Designing a minibinder for odorant-binding protein 14

A lysine sits in a loop of odorant-binding protein 14, from stink bugs (Pentatomidae), offering a binder both a charged tip and a long hydrocarbon stem. That loop and the nearby helices form the site for a 77-residue minibinder. All structures and outcomes here come from computation, not from experiment.

Target sequence: MLYIQLLFAVGLLSAHLASSANIEDALAACGKTFGVDAGTALLNAKDPAFLEKNKCYLACVIEKRDGFKADGSIDKEKDKQLLQEEEKLTENLKKKYLKATDDCDGSAKADKCETAYEYIKCKETKVAGN

Starting binder: SLSEEERRRYQAQGERLIRERVPEEKQDQAIVLIRFFYSKPRLEPPPGGDPDSLIALFQRNIDDPQAFAEALLRRFQ

Predicted structure:
């Protein structure tokens, strides 16, 4: 009984550590739900029209990465952790996105889709230099 | 289809080409794309089979990282 429970506890801990999806898996999973190709999302992340059209896709990605607080606002500490851990970003981009995280409003809007849209639009604008 | 060692080596070759030839202000985006494609070996092809999509480009050049990086260069000037 205890030995089997220990095996399940290790497995559950591993599943919890893996429950924050990496960016590529979050993009793919949410892409199935919303009909958005991950490559298209990466190419168009800076395009305001793409962001406005795909607000709930953006919220899905943030949610799969545990990026919302219980009140629906952006968890900026989690966002900073994810940015620092992201090996696909160059050091220059990490610095820019970390500053944008500090500068952009993450407060809850009407829903998680609007919250995600306003937050990501702000960050991408600041990273691009307006 | 790529081994883990091949993925790492091909990614490094692509990043080196980008750093050597892409204008500095565009290098970061190109490097992120290189890293993304080599970190996700099974990407779904686009519906309708657009031959000019980045997924199609990567798949055609999966064994030739310099050719893939050069194709990306044409998008970044």
């Amino acid at each position: 009984m205890l030995y089997i429970q220990l095996l399940f506890a290790v497995g559950l801990l591993s599943a919890h550590l893996a429950s924050s999806a990496n960016i590529e898996d979050a993009l793919a999973a949410c892409g199935k739900t919303f009909g958005v190709d991950a490559g298209t999302a990466l190419l168009n992340a800076k395009d305001p029209a793409f962001l406005e059209k795909n607000k709930c896709y953006l919220a899905c990605v943030i949610e799969k990465r545990d990026g919302f607080k219980a009140d629906g606002s952006i968890d900026k500490e989690k966002d900073k952790q994810l940015l620092q851990e992201e090996e696909k970003l160059t050091e220059n981009l990490k610095k820019k996105y970390l500053k944008a995280t500090d500068d952009c409003d993450g407060s809850a809007k009407a829903d998680k889709c609007e919250t995600a849209y306003e937050y990501i639009k702000c960050k991408e604008t600041k990273v691009a230099g307006n | 289809s790529l081994s883990e060692e091949e993925r790492r080596r091909y990614q490094a070759q692509g990043e080196r080409l980008i750093r050597e030839r892409v204008p500095e202000e565009k290098q970061d985006q190109a490097i992120v794309l290189i890293r993304f494609f080599y970190s996700k070996p099974r990407l779904e092809p686009p519906p309708g089979g657009d031959p000019d999509s980045l997924i199609a480009l990567f798949q055609r050049n999966i064994d030739d990282p310099q050719a893939f990086a050069e194709a990306l260069l044409r998008r970044f000037q």

The binder's second helix initially lies against that lysine, target K88, and its neighbours. Each candidate adds binder mutations to the running best, which stays in place unless a candidate improves on it.

1. Q: In helix 2, binder R35 hydrogen-bonds to the backbone of target E87 and L89 and leans on K88, while binder F36 touches target E24, L27, A38, L42 and K88. How does R35A+F36L fare? A: Predicted binding is greatly impaired. A35 keeps only target K88, and L36 loses target L27 and A38. New contacts elsewhere apparently cannot compensate, though either mutation could be responsible.

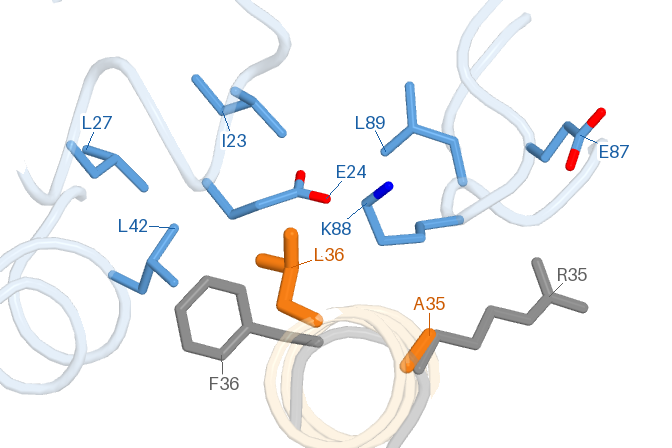
R35A+F36L near target L42 and E87 to L89, with old side chains gray, new ones orange and target residues blue. The close-ups each come from a single predicted structure, whose polar contacts are dashed; the text follows the consensus of the predictions, so the two can differ.

2. Q: Binder D28, in helix 2, hydrogen-bonds to target T90 and N92 and touches L93, while binder F36 lies between target L42 and K88. Does D28Q+F36M outperform the running best? A: No, it is predicted to underperform badly. No reliable bound arrangement emerges, so neither mutation can be singled out.

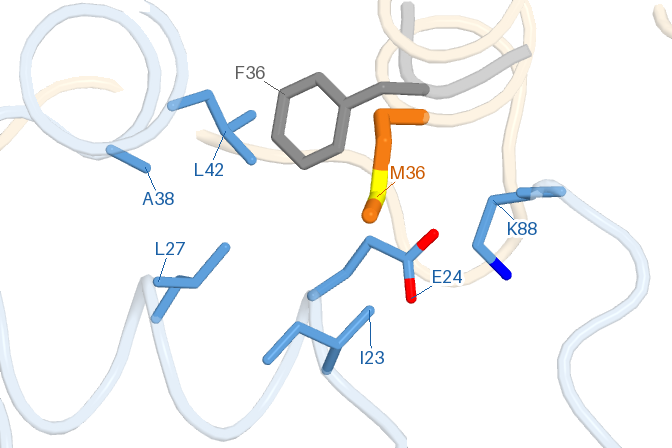
F36M near target L27, L42 and K88.

3. Q: Binder F36 reaches target E24, L27 and A38, and binder L54, in helix 3, touches target L43. Does F36I+L54F affect binding? A: It seems to: predicted binding weakens. I36 retains only target L42 and K88, F54 still meets target L43, and binder R35 loses its bond to target E87. These losses may matter, but the mutations' effects cannot be separated.

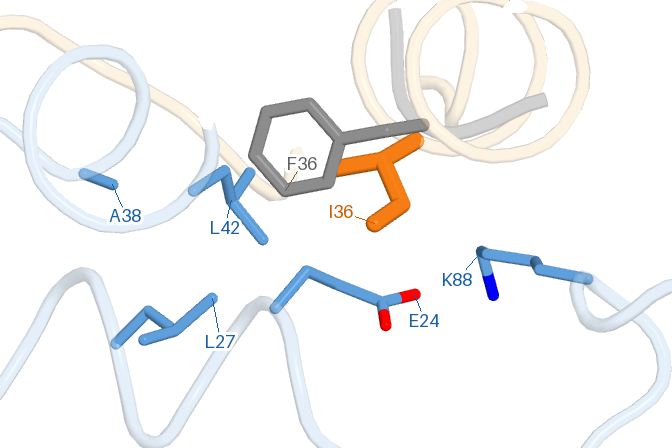
F36I near target L27, A38, L42 and K88.

4. Q: Binder I55, in helix 3, rests against target D37. Is I55G an upgrade or a downgrade? A: Neither; a sideways move in predicted binding. Glycine only grazes target D37, suggesting that a hydrocarbon side chain gains little beside this acid.

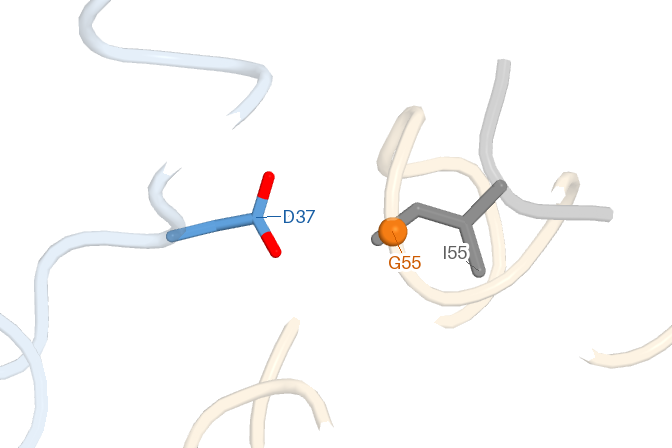
I55G beside target D37.

5. Q: Binder R35 bonds to the backbone of target E87 and L89. What is the outcome of R35H? A: Impaired binding is predicted. Histidine touches target K88 and bonds to its backbone, but loses the original bonds. It probably lacks the reach and spread of hydrogen-bond donors that let arginine span this loop.

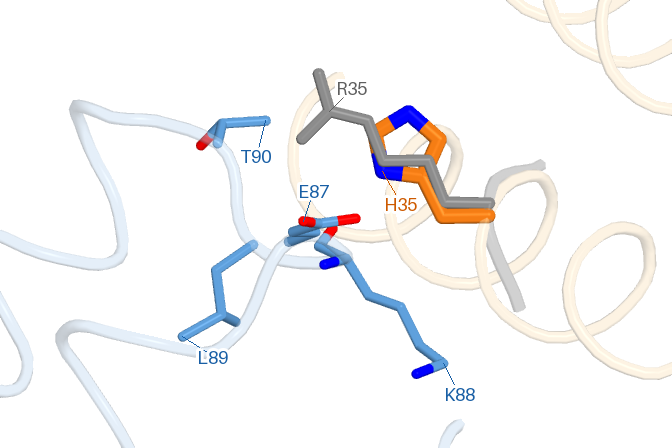
R35H beside target E87 to T90.

6. Q: Binder Q29, in helix 2, brushes target L43 and K46, and binder P46, in a loop, has no lasting target contact. Does Q29N+P46L outperform the running best? A: Yes, it is predicted to, and both mutations carry forward. N29 only skims target K46 and L93, while L46 settles onto target K32, G35, V36 and D37. Binder F36 also gains target I23, and binder L43 gains target E24. Leucine covering fresh surface is a plausible cause, although neither mutation is tested alone.

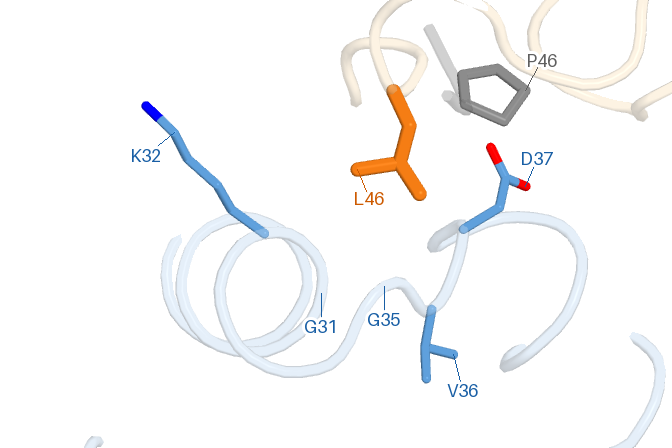
P46L near target K32, G35, V36 and D37, with the old binder laid onto the new pose.

7. Q: Binder L33, in helix 2, presses on target L42. Does L33I affect binding? A: It seems to: predicted binding improves, and I33 joins the running best. Isoleucine meets the same target leucine, so the contacts do not explain the gain. Its different branching may fit more snugly.

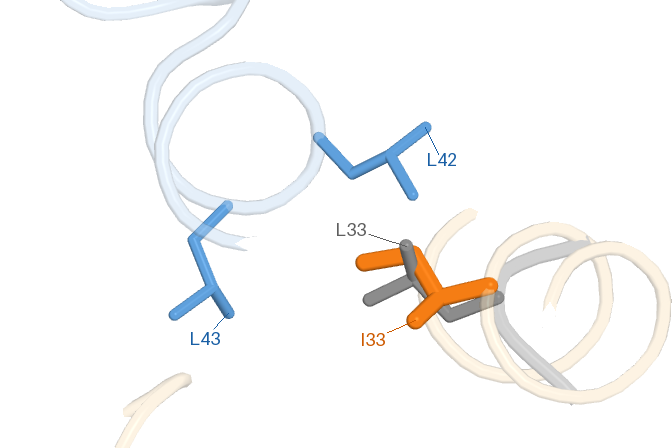
L33I beside target L42 and L43.

8. Q: Binder Q59, in helix 3, makes no consistent contact with the target. Is Q59R an upgrade or a downgrade? A: Neither, according to the prediction. Arginine finds no partner either, so its charge probably goes unused.

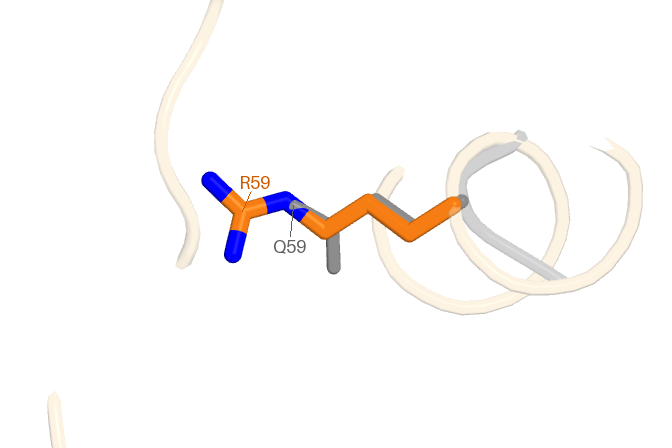
Q59R, with no target residue close enough to draw.

9. Q: Binder I62 sits in a loop, clear of the target. How does I62L fare? A: Predicted binding is essentially unchanged. Leucine also stays clear, which likely explains why the swap matters little.

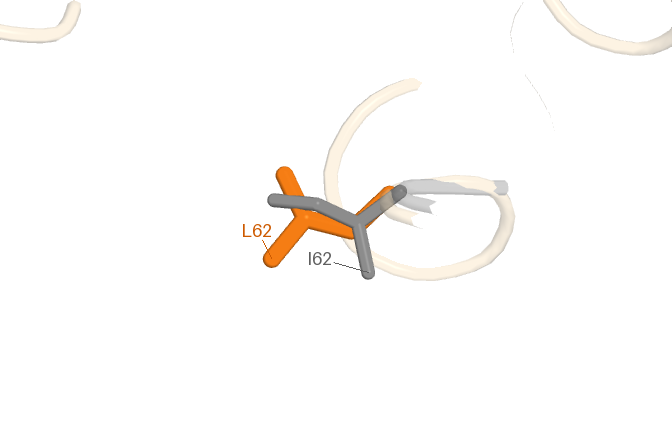
I62L, with no target residue within drawing range.

10. Q: Binder F36 now touches target I23, L27, L42 and K88. Does F36V outperform the running best? A: No, they are predicted to perform alike. Valine keeps target L42 and K88, and binder F37 picks up target L42, perhaps offsetting the lost contacts. An aromatic ring at position 36 appears dispensable in this design.

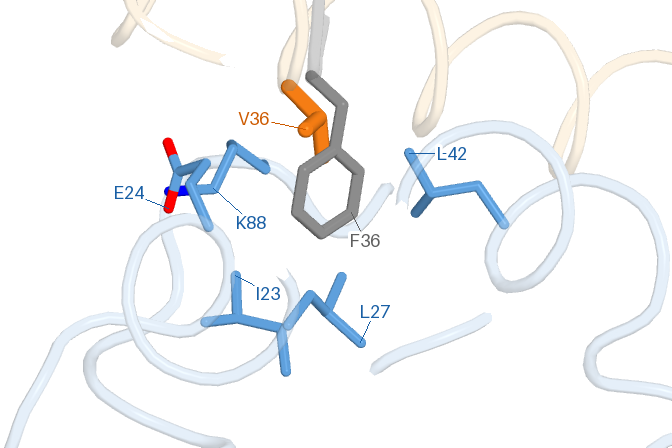
F36V near target I23, L27, L42 and K88.

11. Q: Binder I55 now lightly touches target D37, A38 and G39, while binder Q59 has no steady partner. Does I55G+Q59R affect binding? A: It doesn't appear to in the prediction. Neither new residue engages the target. Binder F36 trades target I23 for A38, and binder L43 leaves target E24. As with the single mutations, both positions seem peripheral.

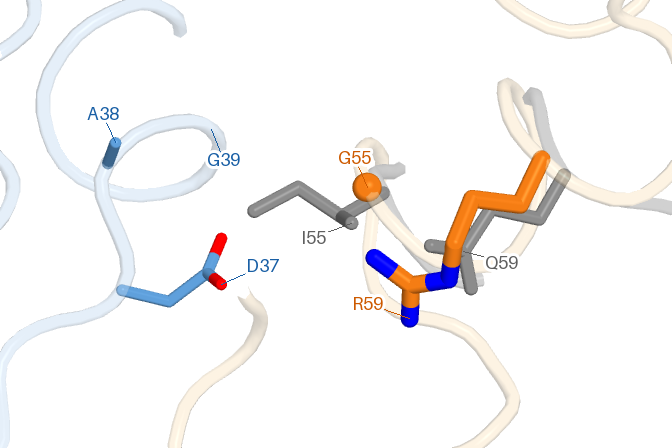
I55G+Q59R, with target D37, A38 and G39.

12. Q: Binder D28 bonds to target T90 and N92 and rests on L93. Is D28W an upgrade or a downgrade? A: A large predicted downgrade. Tryptophan lies against target K46 and L93 without those hydrogen bonds, and binder I31 loses target T90. The bulky ring probably both removes a polar anchor and crowds the helix away from the loop.

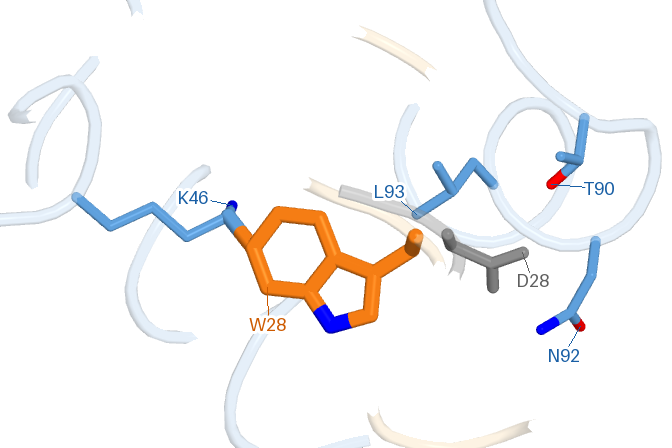
D28W near target K46, T90, N92 and L93.

13. Q: Binder R35 now bonds to the backbone of target K88 and L89, and binder F58, in helix 3, has no regular target contact. What is the outcome of R35L+F58Y? A: Predicted binding is severely impaired, and the binder cannot be placed with confidence. Leucine's side chain cannot hydrogen-bond, making it the likelier cause, but F58Y is not ruled out.

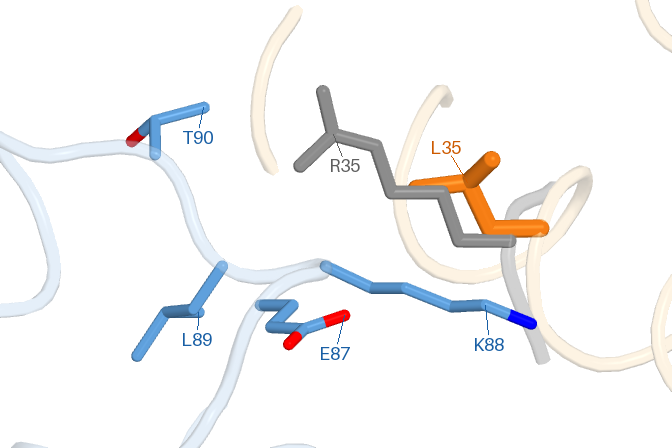
R35L beside target E87 to T90.

14. Q: Binder R35 holds the backbone of target K88 and L89 from helix 2. Does R35P outperform the running best? A: No, it is predicted to fall far short, with no dependable bound structure. Proline cannot donate hydrogen bonds and may also distort the helix.

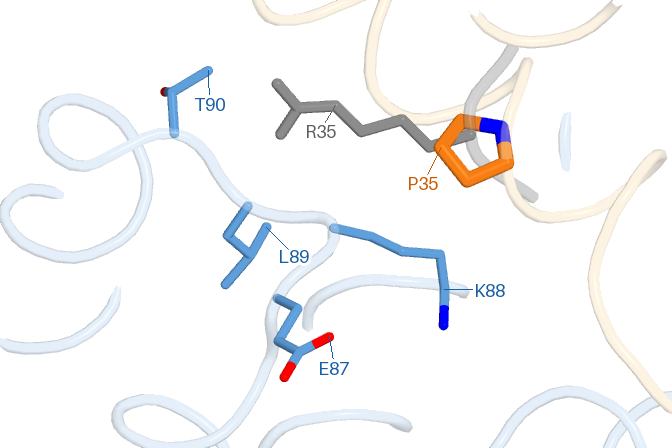
R35P beside target E87 to T90.

15. Q: Binder F36 nestles among target I23, L27, L42 and K88. Does F36W affect binding? A: It seems to: predicted binding weakens sharply. Tryptophan exchanges target I23 for E24, and binder I33 loses target L42. Since valine is tolerated here, excess bulk displacing the neighbouring packing is a reasonable explanation.

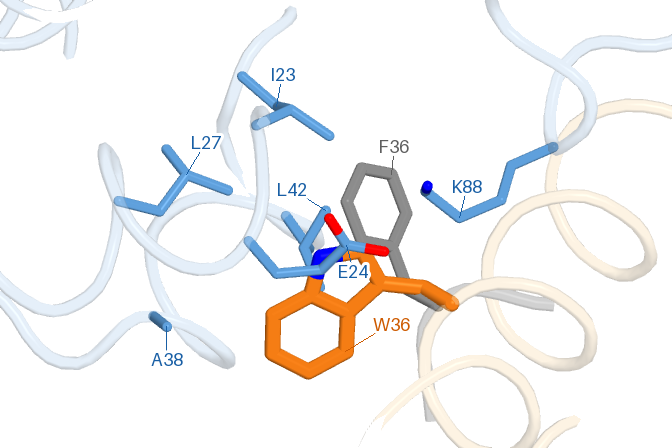
F36W near target I23, E24, L27, L42 and K88.

16. Q: Binder D28 is hydrogen-bonded to target T90 and N92. Is D28G an upgrade or a downgrade? A: A predicted downgrade, though milder than with tryptophan. Glycine scarcely reaches target T90 and L93, and contacts elsewhere reshuffle. A loss without added bulk suggests that aspartate's bonds themselves matter, although glycine may also loosen the helix.

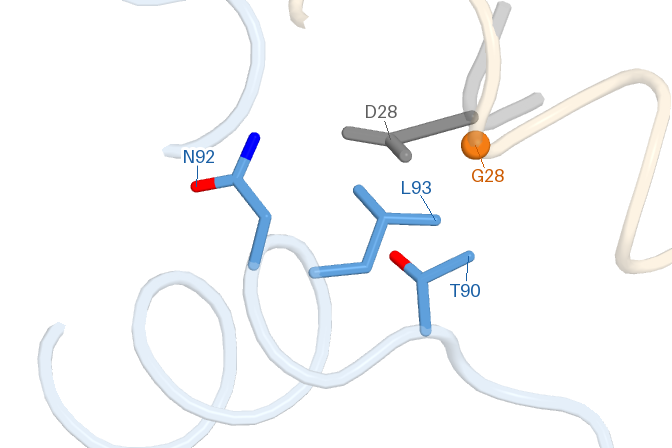
G28 replacing D28 near target T90, N92 and L93.

17. Q: Binder P41, in a loop, just grazes target N22 and E24. How does P41K fare? A: Improved binding is predicted, and K41 is kept. Lysine lies along target E24 and forms a salt bridge with target D25, while binder L46 gains target G31. A long, positive side chain likely suits this acidic patch.

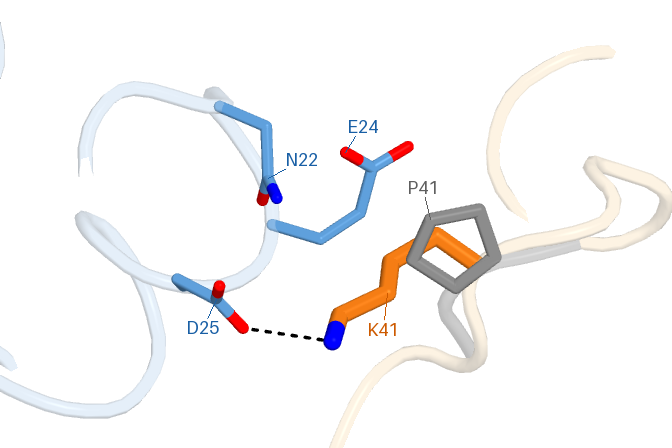
P41K near target N22, E24 and D25.

The best design overall carries Q29N+L33I+P41K+P46L. It is predicted to bind far better than the starting binder, and its interface is modelled with confidence.

Final binder: SLSEEERRRYQAQGERLIRERVPEEKQDNAIVIIRFFYSKKRLEPLPGGDPDSLIALFQRNIDDPQAFAEALLRRFQ

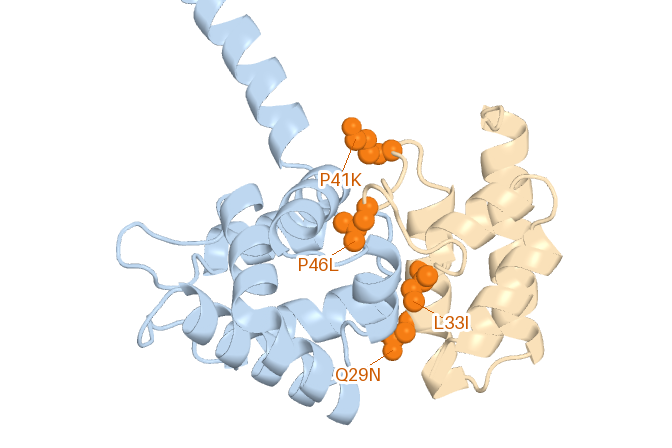
The final complex, with the target pale blue, the binder pale orange and side chains that differ from the start as orange spheres.

The predictions favor polar anchors on the target's K88 loop, with hydrophobic packing alongside. Binder position 35 is best served by arginine, bonding to the backbone of target E87, K88 and L89, and position 28 by aspartate, bonding to target T90 and N92. Every candidate that replaces either is predicted to bind less well.

Against target L42, the predictions prefer isoleucine to leucine at binder position 33. They accept phenylalanine or valine at 36, although the other smaller residues tried there, always with a second mutation, fare worse. In the binder's loop, they favor lysine at 41 facing target E24 and D25, and leucine at 46 over target G31 and G35 to D37, the latter supported only together with binder N29.

The mutations tried at binder positions 55, 59 and 62 make little predicted difference. The main things to avoid are tryptophan at 28 or 36, proline at 35, and loss of the hydrogen bonds along the target's loop.